# Redesigning a nanobody against a haloarchaeal malyl-CoA lyase

The target was L-malyl-CoA/beta-methylmalyl-CoA lyase (citE1) from Haloarcula marismortui: MTRLCRTFQTAPAAIPNDNSAKFLVSGLTSKGFQAPDWLVPDIEDGTAPSMKDEAVDNIIEHIPDHADDFAGDILPRVEWAYDDANARERGIEQVTRLAEAVGEELDGFVFPKVGRLDDVRDAAGVIADAERDAGLPEGTLEMAIILETAPGRSDLREICQYATDSRLSGLVFGPVDYTAELGGRTLDGERPRWDGLLEALSNETSAADIVAIGGPFDQLFHERAGVTYYNAEGYADQVAYEATIGIDGSWSLHPKQTEQANRIHMPTVEEMERDLHKIESFNEAKREGTGAVVVDGQMVDEATYKNFANTVKTVRAIDETHPAQTEAYYDDDLLARARDVELIFG

The starting binder was a nanobody (VHH): QVQLVESGGGMVQPGGSLRLSCAASGFTFSSYEMSWVRRAPGKGPEWVSTISSSGGYTSYADSVKGRFTISRDNAKNTLYLQMNSLKPEDTALYYCARGFKTYYSGMLRYGMDVWGQGTQVTVSS

This is the structural model for those sequences.
């Protein structure tokens, strides 16, 4: 998979403040490892009900000033809900306004609270209509959805299969709304983990070659003896777990979380060195007319070569978007090898 | 690399004064709220004082109000704590901490994300 999304950073598009666009602009101007792969200006749950119109206005005002300097993708989260016609109407207006005003600067939209496959098709149709009305080429704007309803979970496979020839490029898990819809509870301060859902999400999105993104980690702080401090280890543990089960990216609520998730989702120096060595050895053997070779006790042939090539493709995708990150993370020699190696099979 | 380095601690008699400093590097100091936190022997951390990014707003724990003054010099990337009328119960390791703010679920949330190593203040006769 080469669609880059180590981080899905939501930022409220309006807050009750003299500078209502403060967090939106902070996201758009992020640097280094605090720069997310996907920035999500949030009109939905991140913005108060009375400020939804101001949130849209802020996106229209600020995206043109910053989009050229922002390396990642920009996908606003609009209002939507499979069971709320008023939320759907507001979402349609938001997509329409944003596509018209800034559709050339946006990469797509995020739809929350989607239902079954038919509801996902309806959301995709909203984007298609907005593209047409704005004079944008068909398929210009991607779609990501938040899997956070019982009907959506029930259709997970069908929704992922739909993605193979549609604008749907990612599924994001929303644990808070999902738990509430199922009637789940927090007991003794323990929140549900939903590990089985995350594993199914990883499986079905991998089968469809689209991205899977974990849910937010909202236990932002430890509090002890009147002192409140950032919960770095809690977020790192969740991101590490997501990475180990094949979730492609993590939800971030702040640039500090983005920095942690970006780093954890990097191929490690050890993985890079190992996989480059196997690719380079196979390429040399191929030039000598051999179809398979043993490297460090492992058979390398066309099938296994592709696994090693995925590491290089991932690093190249990060490097193309965020060269400052790869240059800080890998030494010059290793990065040059990743940039230059020929990928014979891919 | 974000770094906070405290200095100015030492031994002082009750009723005395000390001025603590915290040198900040690796980030845009003027964009962040800053705090002092202390840890007395055998106790957990205790919040002492916070100052806004511009220096225009300050707040203090009840135990130090009227005796301690937090300030900052954004041109020098330095945070200060002037401690007057010191008491034995002010004996602690004093830490400089950088503020962390986010807006989530309709609420502005606050905390601290970077700490220095601390400077020891000892008040005894």
């Amino acid at each position: 998979m080469t669609r880059l999304c180590r981080t899905f950073q939501t930022a409220p598009a309006a807050i009750p403040n003299d500078n209502s666009a403060k967090f939106l602009v902070s996201g758009l101007t992020s640097k280094g490892f605090q720069a997310p792969d996907w920035l999500v200006p949030d009109i939905e749950d991140g913005t108060a009900p009375s400020m939804k119109d101001e949130a849209v206005d802020n996106i229209i005002e600020h995206i043109p000033d910053h989009a050229d300097d922002f390396a990642g993708d920009i996908l606003p989260r609009v209002e939507w809900a499979y069971d709320d016609a008023n939320a759907r109407e507001r979402g349609i207006e938001q997509v329409t306004r944003l596509a018209e005003a800034v559709g050339e600067e946006l990469d797509g939209f995020v739809f929350p609270k989607v239902g079954r496959l038919d509801d996902v098709r309806d959301a995709a149709g909203v984007i298609a209509d907005a593209e047409r009305d704005a004079g944008l080429p068909e398929g210009t704007l991607e779609m990501a959805i938040i899997l956070e309803t019982a009907p959506g979970r029930s259709d997970l496979r069908e929704i992922c299969q739909y993605a193979t020839d549609s604008r749907l490029s990612g599924l994001v898990f929303g644990p808070v709304d999902y738990t509430a819809e199922l009637g789940g509870r927090t007991l003794d301060g323990e929140r549900p983990r939903w590990d089985g859902l995350l594993e199914a999400l990883s499986n079905e999105t991998s089968a469809a070659d689209i991205v899977a993104i974990g849910g937010p980690f909202d236990q932002l702080f430890h509090e002890r003896a009147g002192v409140t401090y950032y919960n770095a280890e809690g977020y790192a543990d969740q991101v590490a777990y997501e990475a180990t089960i094949g979730i492609d990216g993590s939800w971030s609520l702040h640039p500090k979380q983005t920095e942690q998730a970006n780093r954890i989702h990097m191929p490690t120096v050890e993985e890079m060195e190992r996989d480059l060595h196997k690719i380079e050895s196979f390429n040399e053997a191929k030039r000598e007319g051999t179809g398979a070779v043993v490297v460090d006790g492992q058979m390398v042939d066309e099938a296994t070569y592709k696994n090693f090539a995925n590491t290089v493709k991932t690093v190249r995708a990060i490097d193309e978007t965020h060269p400052a990150q790869t240059e800080a993370y890998y030494d010059d020699d290793l990065l040059a090898r990743a940039r230059d190696v020929e990928l014979i099979f891919g | 690399q974000v770094q906070l380095v405290e200095s100015g601690g030492g031994m002082v008699q009750p009723g005395g004064s000390l001025r603590l400093s915290c040198a900040a590097s690796g980030f845009t100091f003027s964009s962040y709220e800053m705090s002092w936190v202390r840890r007395a022997p055998g106790k957990g951390p205790e919040w002492v004082s916070t100052i806004s990014s511009s220096g225009g707003y300050t707040s203090y724990a009840d135990s130090v109000k009227g005796r301690f003054t937090i300030s900052r010099d954004n041109a020098k990337n330095t945070l200060y704590l002037q401690m007057n009328s010191l008491k034995p119960e002010d004996t602690a390791l004093y830490y400089c901490a950088r503020g962390f703010k986010t807006y989530y679920s309709g609420m502005l949330r606050y905390g601290m994300d970077v700490w220095g190593q601390g400077t020891q203040v000892t008040v005894s006769s």

The site on the target included a hydrophobic patch of Pro12, Ile15, Pro16 and Phe23, a stretch of loop and strand from Pro216 to Tyr230, and Leu253 and His254, with positive charges at Lys22 and Lys256. The nanobody engaged it mainly through CDR3, assisted by framework residues Pro45 and Trp115. Numbering is sequential along each chain and follows no antibody scheme. Every structure and binding effect described here was computed rather than measured.

## 1. Tyr57 to Ser, Tyr104 to Trp, Met107 to Thr

Of the three binder residues replaced, only Tyr104 had a steady place at the interface, against the target's Asp218 and Leu253. Predicted affinity increased slightly, making this variant the best design so far. Trp104 kept both partners and reached target Pro216, while framework Pro45 picked up target Arg224. The larger ring may have buried more surface, though its contribution was not isolated.

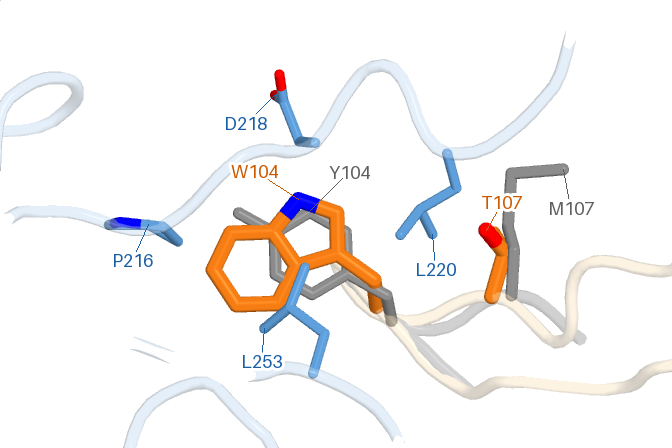
Tyr104 to Trp and Met107 to Thr, with old side chains in gray, new ones in orange, and target Pro216, Asp218 and Leu253 in blue. These views use one predicted model apiece and draw its polar contacts as dashes; some don't hold up in repeat predictions, and the text doesn't count them.

## 2. Trp104 to Tyr, Ser105 to His

Trp104 lay against target Pro216, Asp218 and Leu253, whereas its CDR3 neighbor Ser105 had no regular partner. Replacing both was predicted to be harmless but offered no gain, and the variant was set aside. The contacts with target Pro216 and Arg224 disappeared, and His105 only grazed target Asp45. Either aromatic residue seemed acceptable at 104.

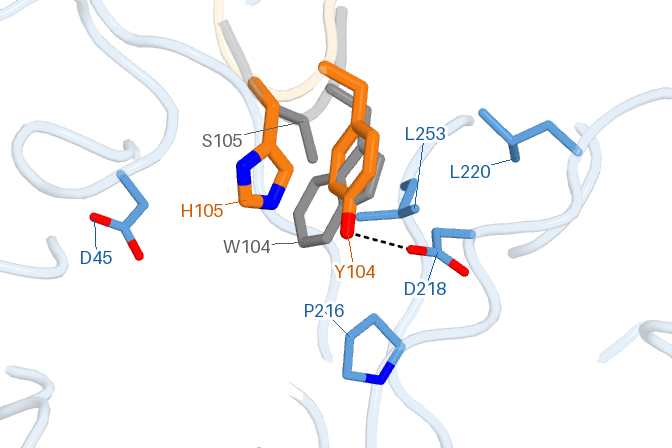
Trp104 to Tyr and Ser105 to His, shown with target Asp45, Pro216, Asp218 and Leu253.

## 3. Gly99 to Val, Trp104 to Tyr, Gly111 to Ser

Here the same replacement at 104 came with changes to two CDR3 glycines. Gly99 had no lasting contact, and Gly111 brushed target Phe221 and Thr228. By the model, the variant was far less likely to bind, and it was dropped. It could not be placed reliably on the target, leaving no contacts to interpret. Since Tyr104 had been tolerated, the loop probably needed the small size or backbone freedom of one or both glycines.

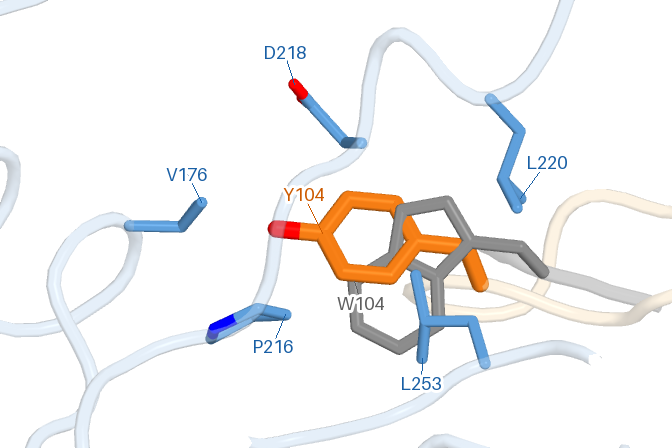
Trp104 to Tyr, shown with target Pro216, Asp218, Leu220 and Leu253.

## 4. Lys101 to Thr, Thr102 to Val, Trp104 to Tyr

The binder's Lys101 sat near the like-charged target Lys22 and made a backbone hydrogen bond to His254. Thr102 touched target Phe221 and His254 and hydrogen-bonded to the backbone of Leu253, a residue that Trp104 also touched. Together, the replacements were predicted to boost binding greatly, and all were carried forward.

Thr101 made only glancing contacts, Val102 settled against target Leu220 and His254, and Tyr104 retained target Asp218 and Leu253. Relief of charge repulsion and a better nonpolar match at 102 were both plausible causes, but they could not be separated.

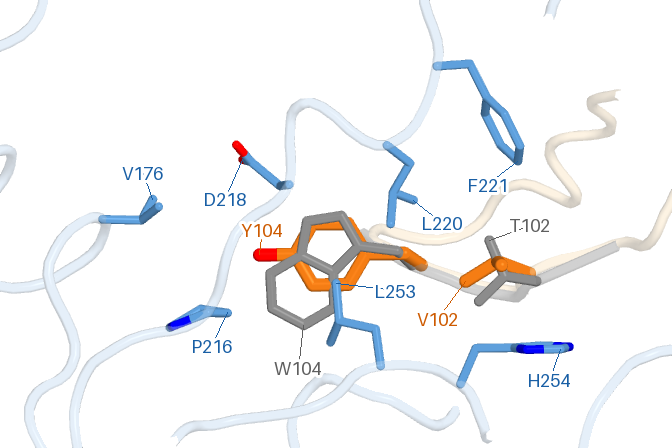
Thr102 to Val and Trp104 to Tyr among target Asp218, Leu220, Phe221, Leu253 and His254.

## 5. Thr101 to Glu, Val102 to Trp, Thr107 to Lys

Thr101 skimmed target Lys22, Phe23 and His254, Val102 rested on target Leu220 and His254, and Thr107 lacked a steady partner. This variant underperformed badly in silico and was discarded. Glu101 did form a salt bridge with target Lys22, and Trp102 added target Phe221. However, binder Arg109 lost its own contact with Phe221, and binder Met112 lost its packing against Val227 and its backbone hydrogen bond with Tyr230. The bulky indole may have pushed that part of CDR3 out of position.

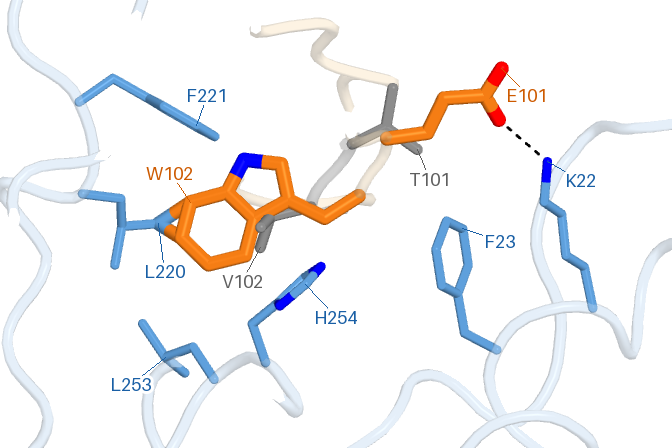
Val102 to Trp and Thr101 to Glu, with target Lys22, Phe23, Leu220, Phe221 and His254.

## 6. Phe100 to Trp, Thr101 to Lys, Val102 to Thr

This variant restored the starting residues at 101 and 102 and enlarged Phe100, which nestled among target Phe221, Tyr230, His254 and Lys256. Predicted affinity was essentially unchanged, so the best design so far stood.

The nanobody shifted on the site. Trp100 met target Phe23, Phe221, His254 and Pro255, and CDR1 residues Ser31 and Tyr32 reached target Lys22. Meanwhile Thr102 disengaged and Tyr103 lost target Pro12 and Ile15. Gains and losses apparently balanced, suggesting that the preferences at 101 and 102 depended on the pose.

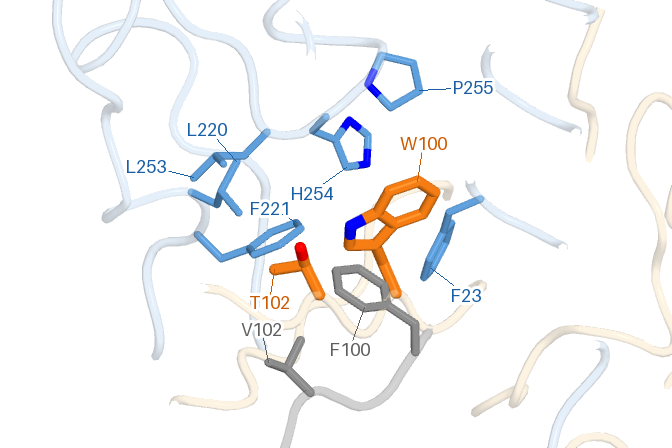
Phe100 to Trp and Val102 to Thr near target Phe23, Phe221, His254 and Pro255, with the old binder laid onto the new pose.

## 7. Thr101 to Glu, Val102 to Tyr

The replacements again fell on Thr101, beside target Lys22, and Val102, against target Leu220 and His254. They were predicted to diminish binding sharply and were not kept. Glu101 paired with Lys22 and Tyr102 reached target Phe221, while binder Met112 again lost Val227. The resemblance to variant 5 suggested crowding at 102. Both variants also carried Glu101, however, so the glutamate might have been harmful despite its salt bridge.

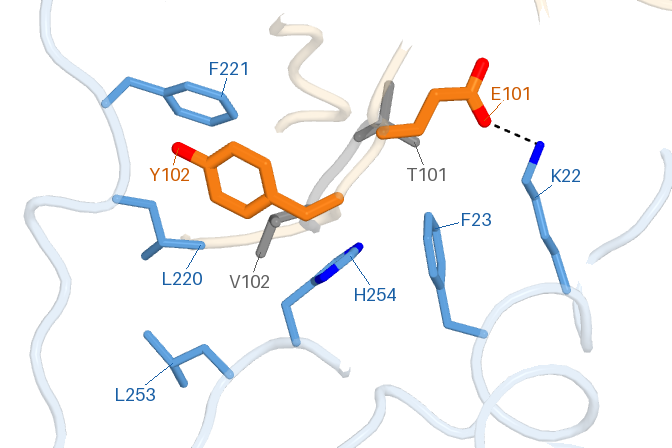
Val102 to Tyr and Thr101 to Glu, with target Lys22, Leu220, Phe221 and His254.

## 8. Leu108 to Trp, Tyr110 to Val

Further along CDR3, Leu108 leaned on target Phe23, and Tyr110 made a backbone hydrogen bond to target Thr228. Predicted affinity decreased, and the variant was left behind. Trp108 spread across target Ile15, Pro16 and Phe23, but Val110 lacked the hydrogen bond, and binder Arg109 and Met112 lost Phe221 and Val227, respectively. A beta-branched valine may have distorted the segment lying along the target strand, although the tryptophan could have shared the blame.

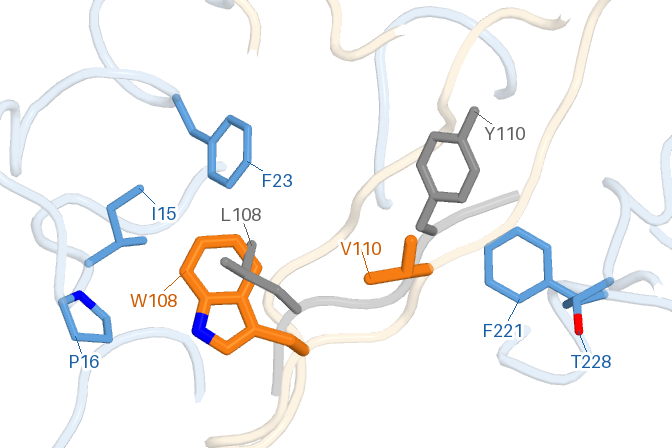
Leu108 to Trp and Tyr110 to Val beside target Ile15, Pro16, Phe23, Phe221 and Thr228.

## 9. Thr50 to Tyr, Leu108 to Tyr

Leu108, still against target Phe23, was now replaced along with Thr50, a CDR2 residue without a stable contact. The variant outperformed the best design so far in silico and took its place. Tyr108 lay on target Ile15 and Pro16 and hydrogen-bonded to the Pro16 backbone, while Tyr50 stayed unengaged. A ring carrying a hydroxyl probably suited this mix of nonpolar side chains and accessible backbone, though an indirect effect of Tyr50 remained possible.

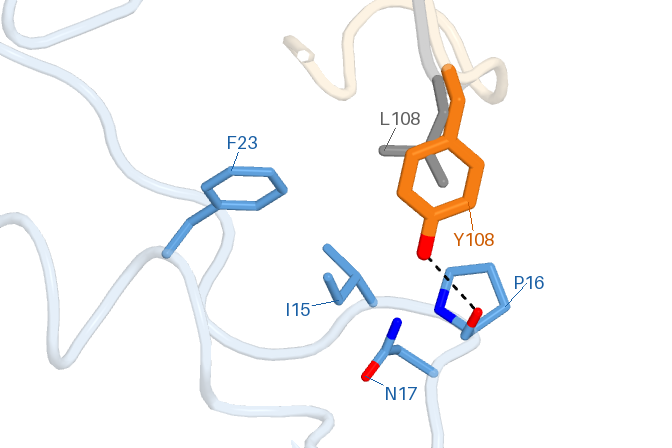
Leu108 to Tyr beside target Ile15, Pro16, Asn17 and Phe23.

## 10. Val5 to Gln, Ser31 to Arg, Ser53 to Glu

Framework Val5, CDR1 Ser31 and CDR2 Ser53 all lacked persistent contacts with the target. Their replacement was predicted to be slightly helpful and was retained. Arg31 hydrogen-bonded to target Ser26, Thr29 and Ser30, Glu53 formed a salt bridge with target Lys22, and Gln5 found no partner. The gain may have been small because exposed polar groups must give up water to pair with one another.

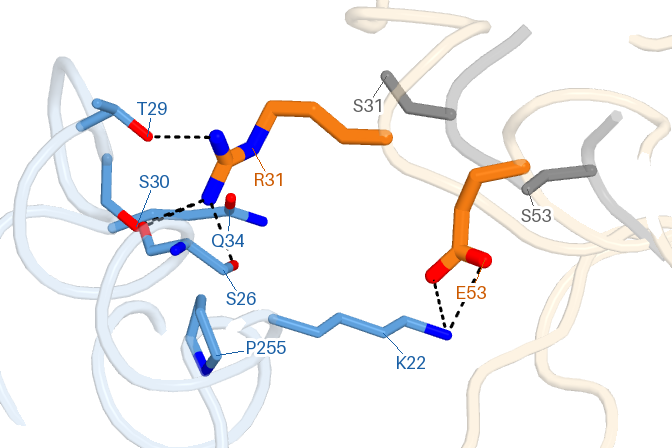
Ser31 to Arg and Ser53 to Glu, with target Lys22, Ser26, Thr29 and Ser30.

## 11. Gln82 to Leu

Gln82 lay in the binder's framework, away from the target. By the model, the variant was about as likely to bind as before, and it was not adopted. Leu82 made no contact either. Elsewhere Arg31 gained packing against target Ser26, and Arg109 lost a hydrogen bond to the backbone of target Asp218, with no evident link to so distant a replacement.

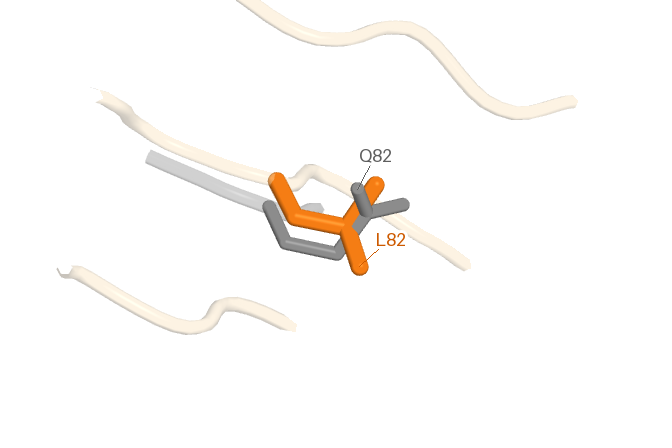
Gln82 to Leu, with no target residue close enough to be drawn.

## 12. Ala75 to Val

Ala75 was another framework residue outside the interface. Its replacement left predicted affinity about level, so alanine stayed. Val75 remained out of reach of the target, which probably explained the indifference. Binder Glu33 gained a salt bridge with target Lys22, while Tyr108 lost its packing against target Pro16.

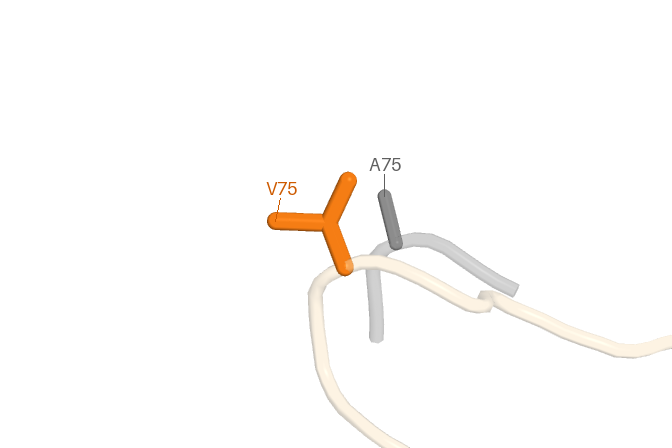
Ala75 to Val, with no target residue near enough to appear.

## 13. Tyr32 to Trp

In CDR1, Tyr32 formed a hydrogen bond with target Gln34. Tryptophan was predicted to boost binding, and the variant became the best design so far. Trp32 gave up that bond and lay against target His254 and Lys256, which binder Phe100 also touched. As the only replacement, it could be credited with the gain, probably because broad ring packing was worth more here than an exposed hydrogen bond.

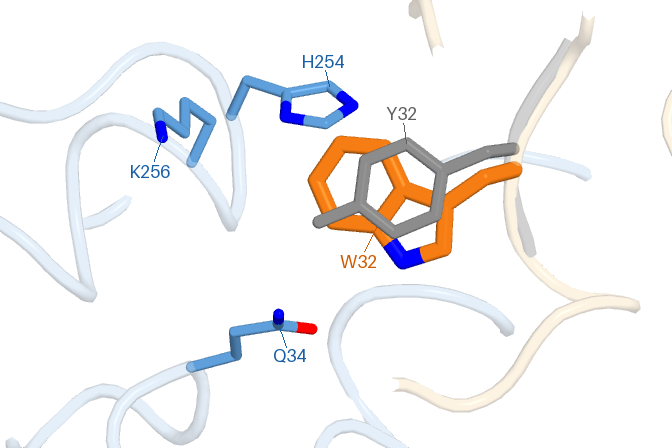
Tyr32 to Trp beside target Gln34, His254 and Lys256.

## 14. Tyr103 to Phe, Asp113 to Gln

In CDR3, Tyr103 covered target Pro12, Ile15, Pro16 and Phe23, while Asp113 touched target Tyr230 and formed a salt bridge with Lys256. The pair of replacements was predicted to be very harmful and was rejected.

Phe103 kept the patch and added target Gly46, but Gln113 could not maintain the salt bridge. Trp32 also lost target Lys256, and Tyr108 its hydrogen bond to target Pro16. The missing charge seemed the likelier cause, especially with the binder's positive Arg98 near Lys256, though a role for the Tyr103 hydroxyl was not excluded.

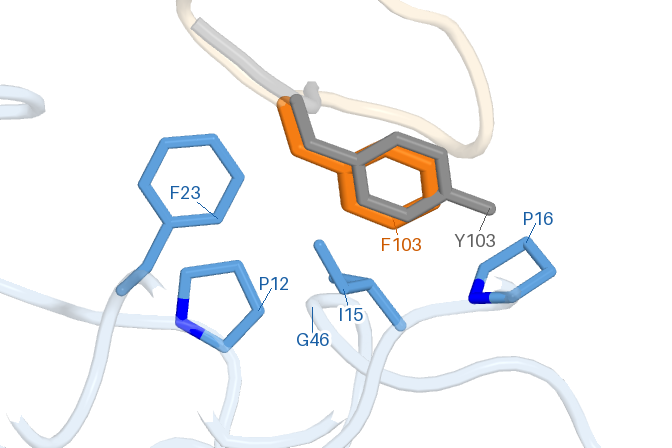
Tyr103 to Phe among target Pro12, Ile15, Pro16, Phe23 and Gly46.

## What the target wants from a binder

The best design overall was variant 13: QVQLQESGGGMVQPGGSLRLSCAASGFTFSRWEMSWVRRAPGKGPEWVSYISESGGSTSYADSVKGRFTISRDNAKNTLYLQMNSLKPEDTALYYCARGFTVYYSGTYRYGMDVWGQGTQVTVSS

It differed from the start by Gln5, Arg31, Trp32, Tyr50, Glu53, Ser57, Thr101, Val102, Thr107 and Tyr108. It far outperformed the starting nanobody in silico, and its interface was modelled with confidence.

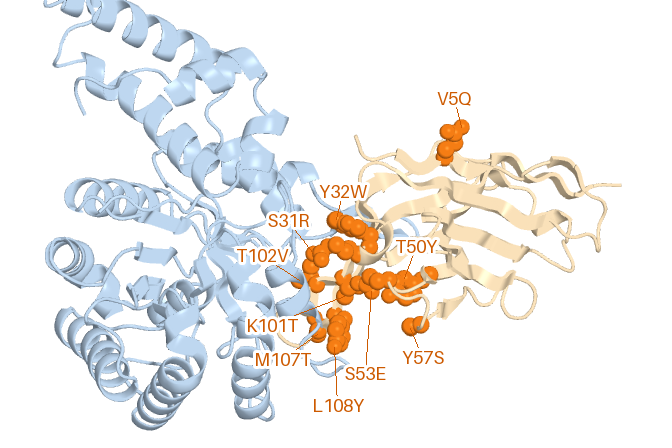
The final complex, with the target in pale blue, the binder in pale orange and the side chains that differ from the start as orange spheres.

The predictions favor an aromatic CDR3, with Phe100 against target Phe221, Tyr230 and His254, Tyr103 and Tyr108 on the patch around target Pro16, and Tyr or Trp at 104. In this pose they favor compact, uncharged residues at 101 and 102, and a backbone at 110 and 112 that hydrogen-bonds to the strand bearing target Thr228 and Tyr230.

Around that core, they favor Trp32 against target His254 and Lys256, and an acid at 113 to pair with that lysine. Arg31 near target Ser26 and Glu53 opposite target Lys22 appear to add a little.

The changes to avoid, each seen only in combination, are replacing the glycines at 99 and 111, pairing Glu101 with a large ring at 102, pairing Trp108 with Val110, and pairing Phe103 with a neutral residue at 113. Overall, the predictions favor new contacts that leave CDR3 seated along the target strand.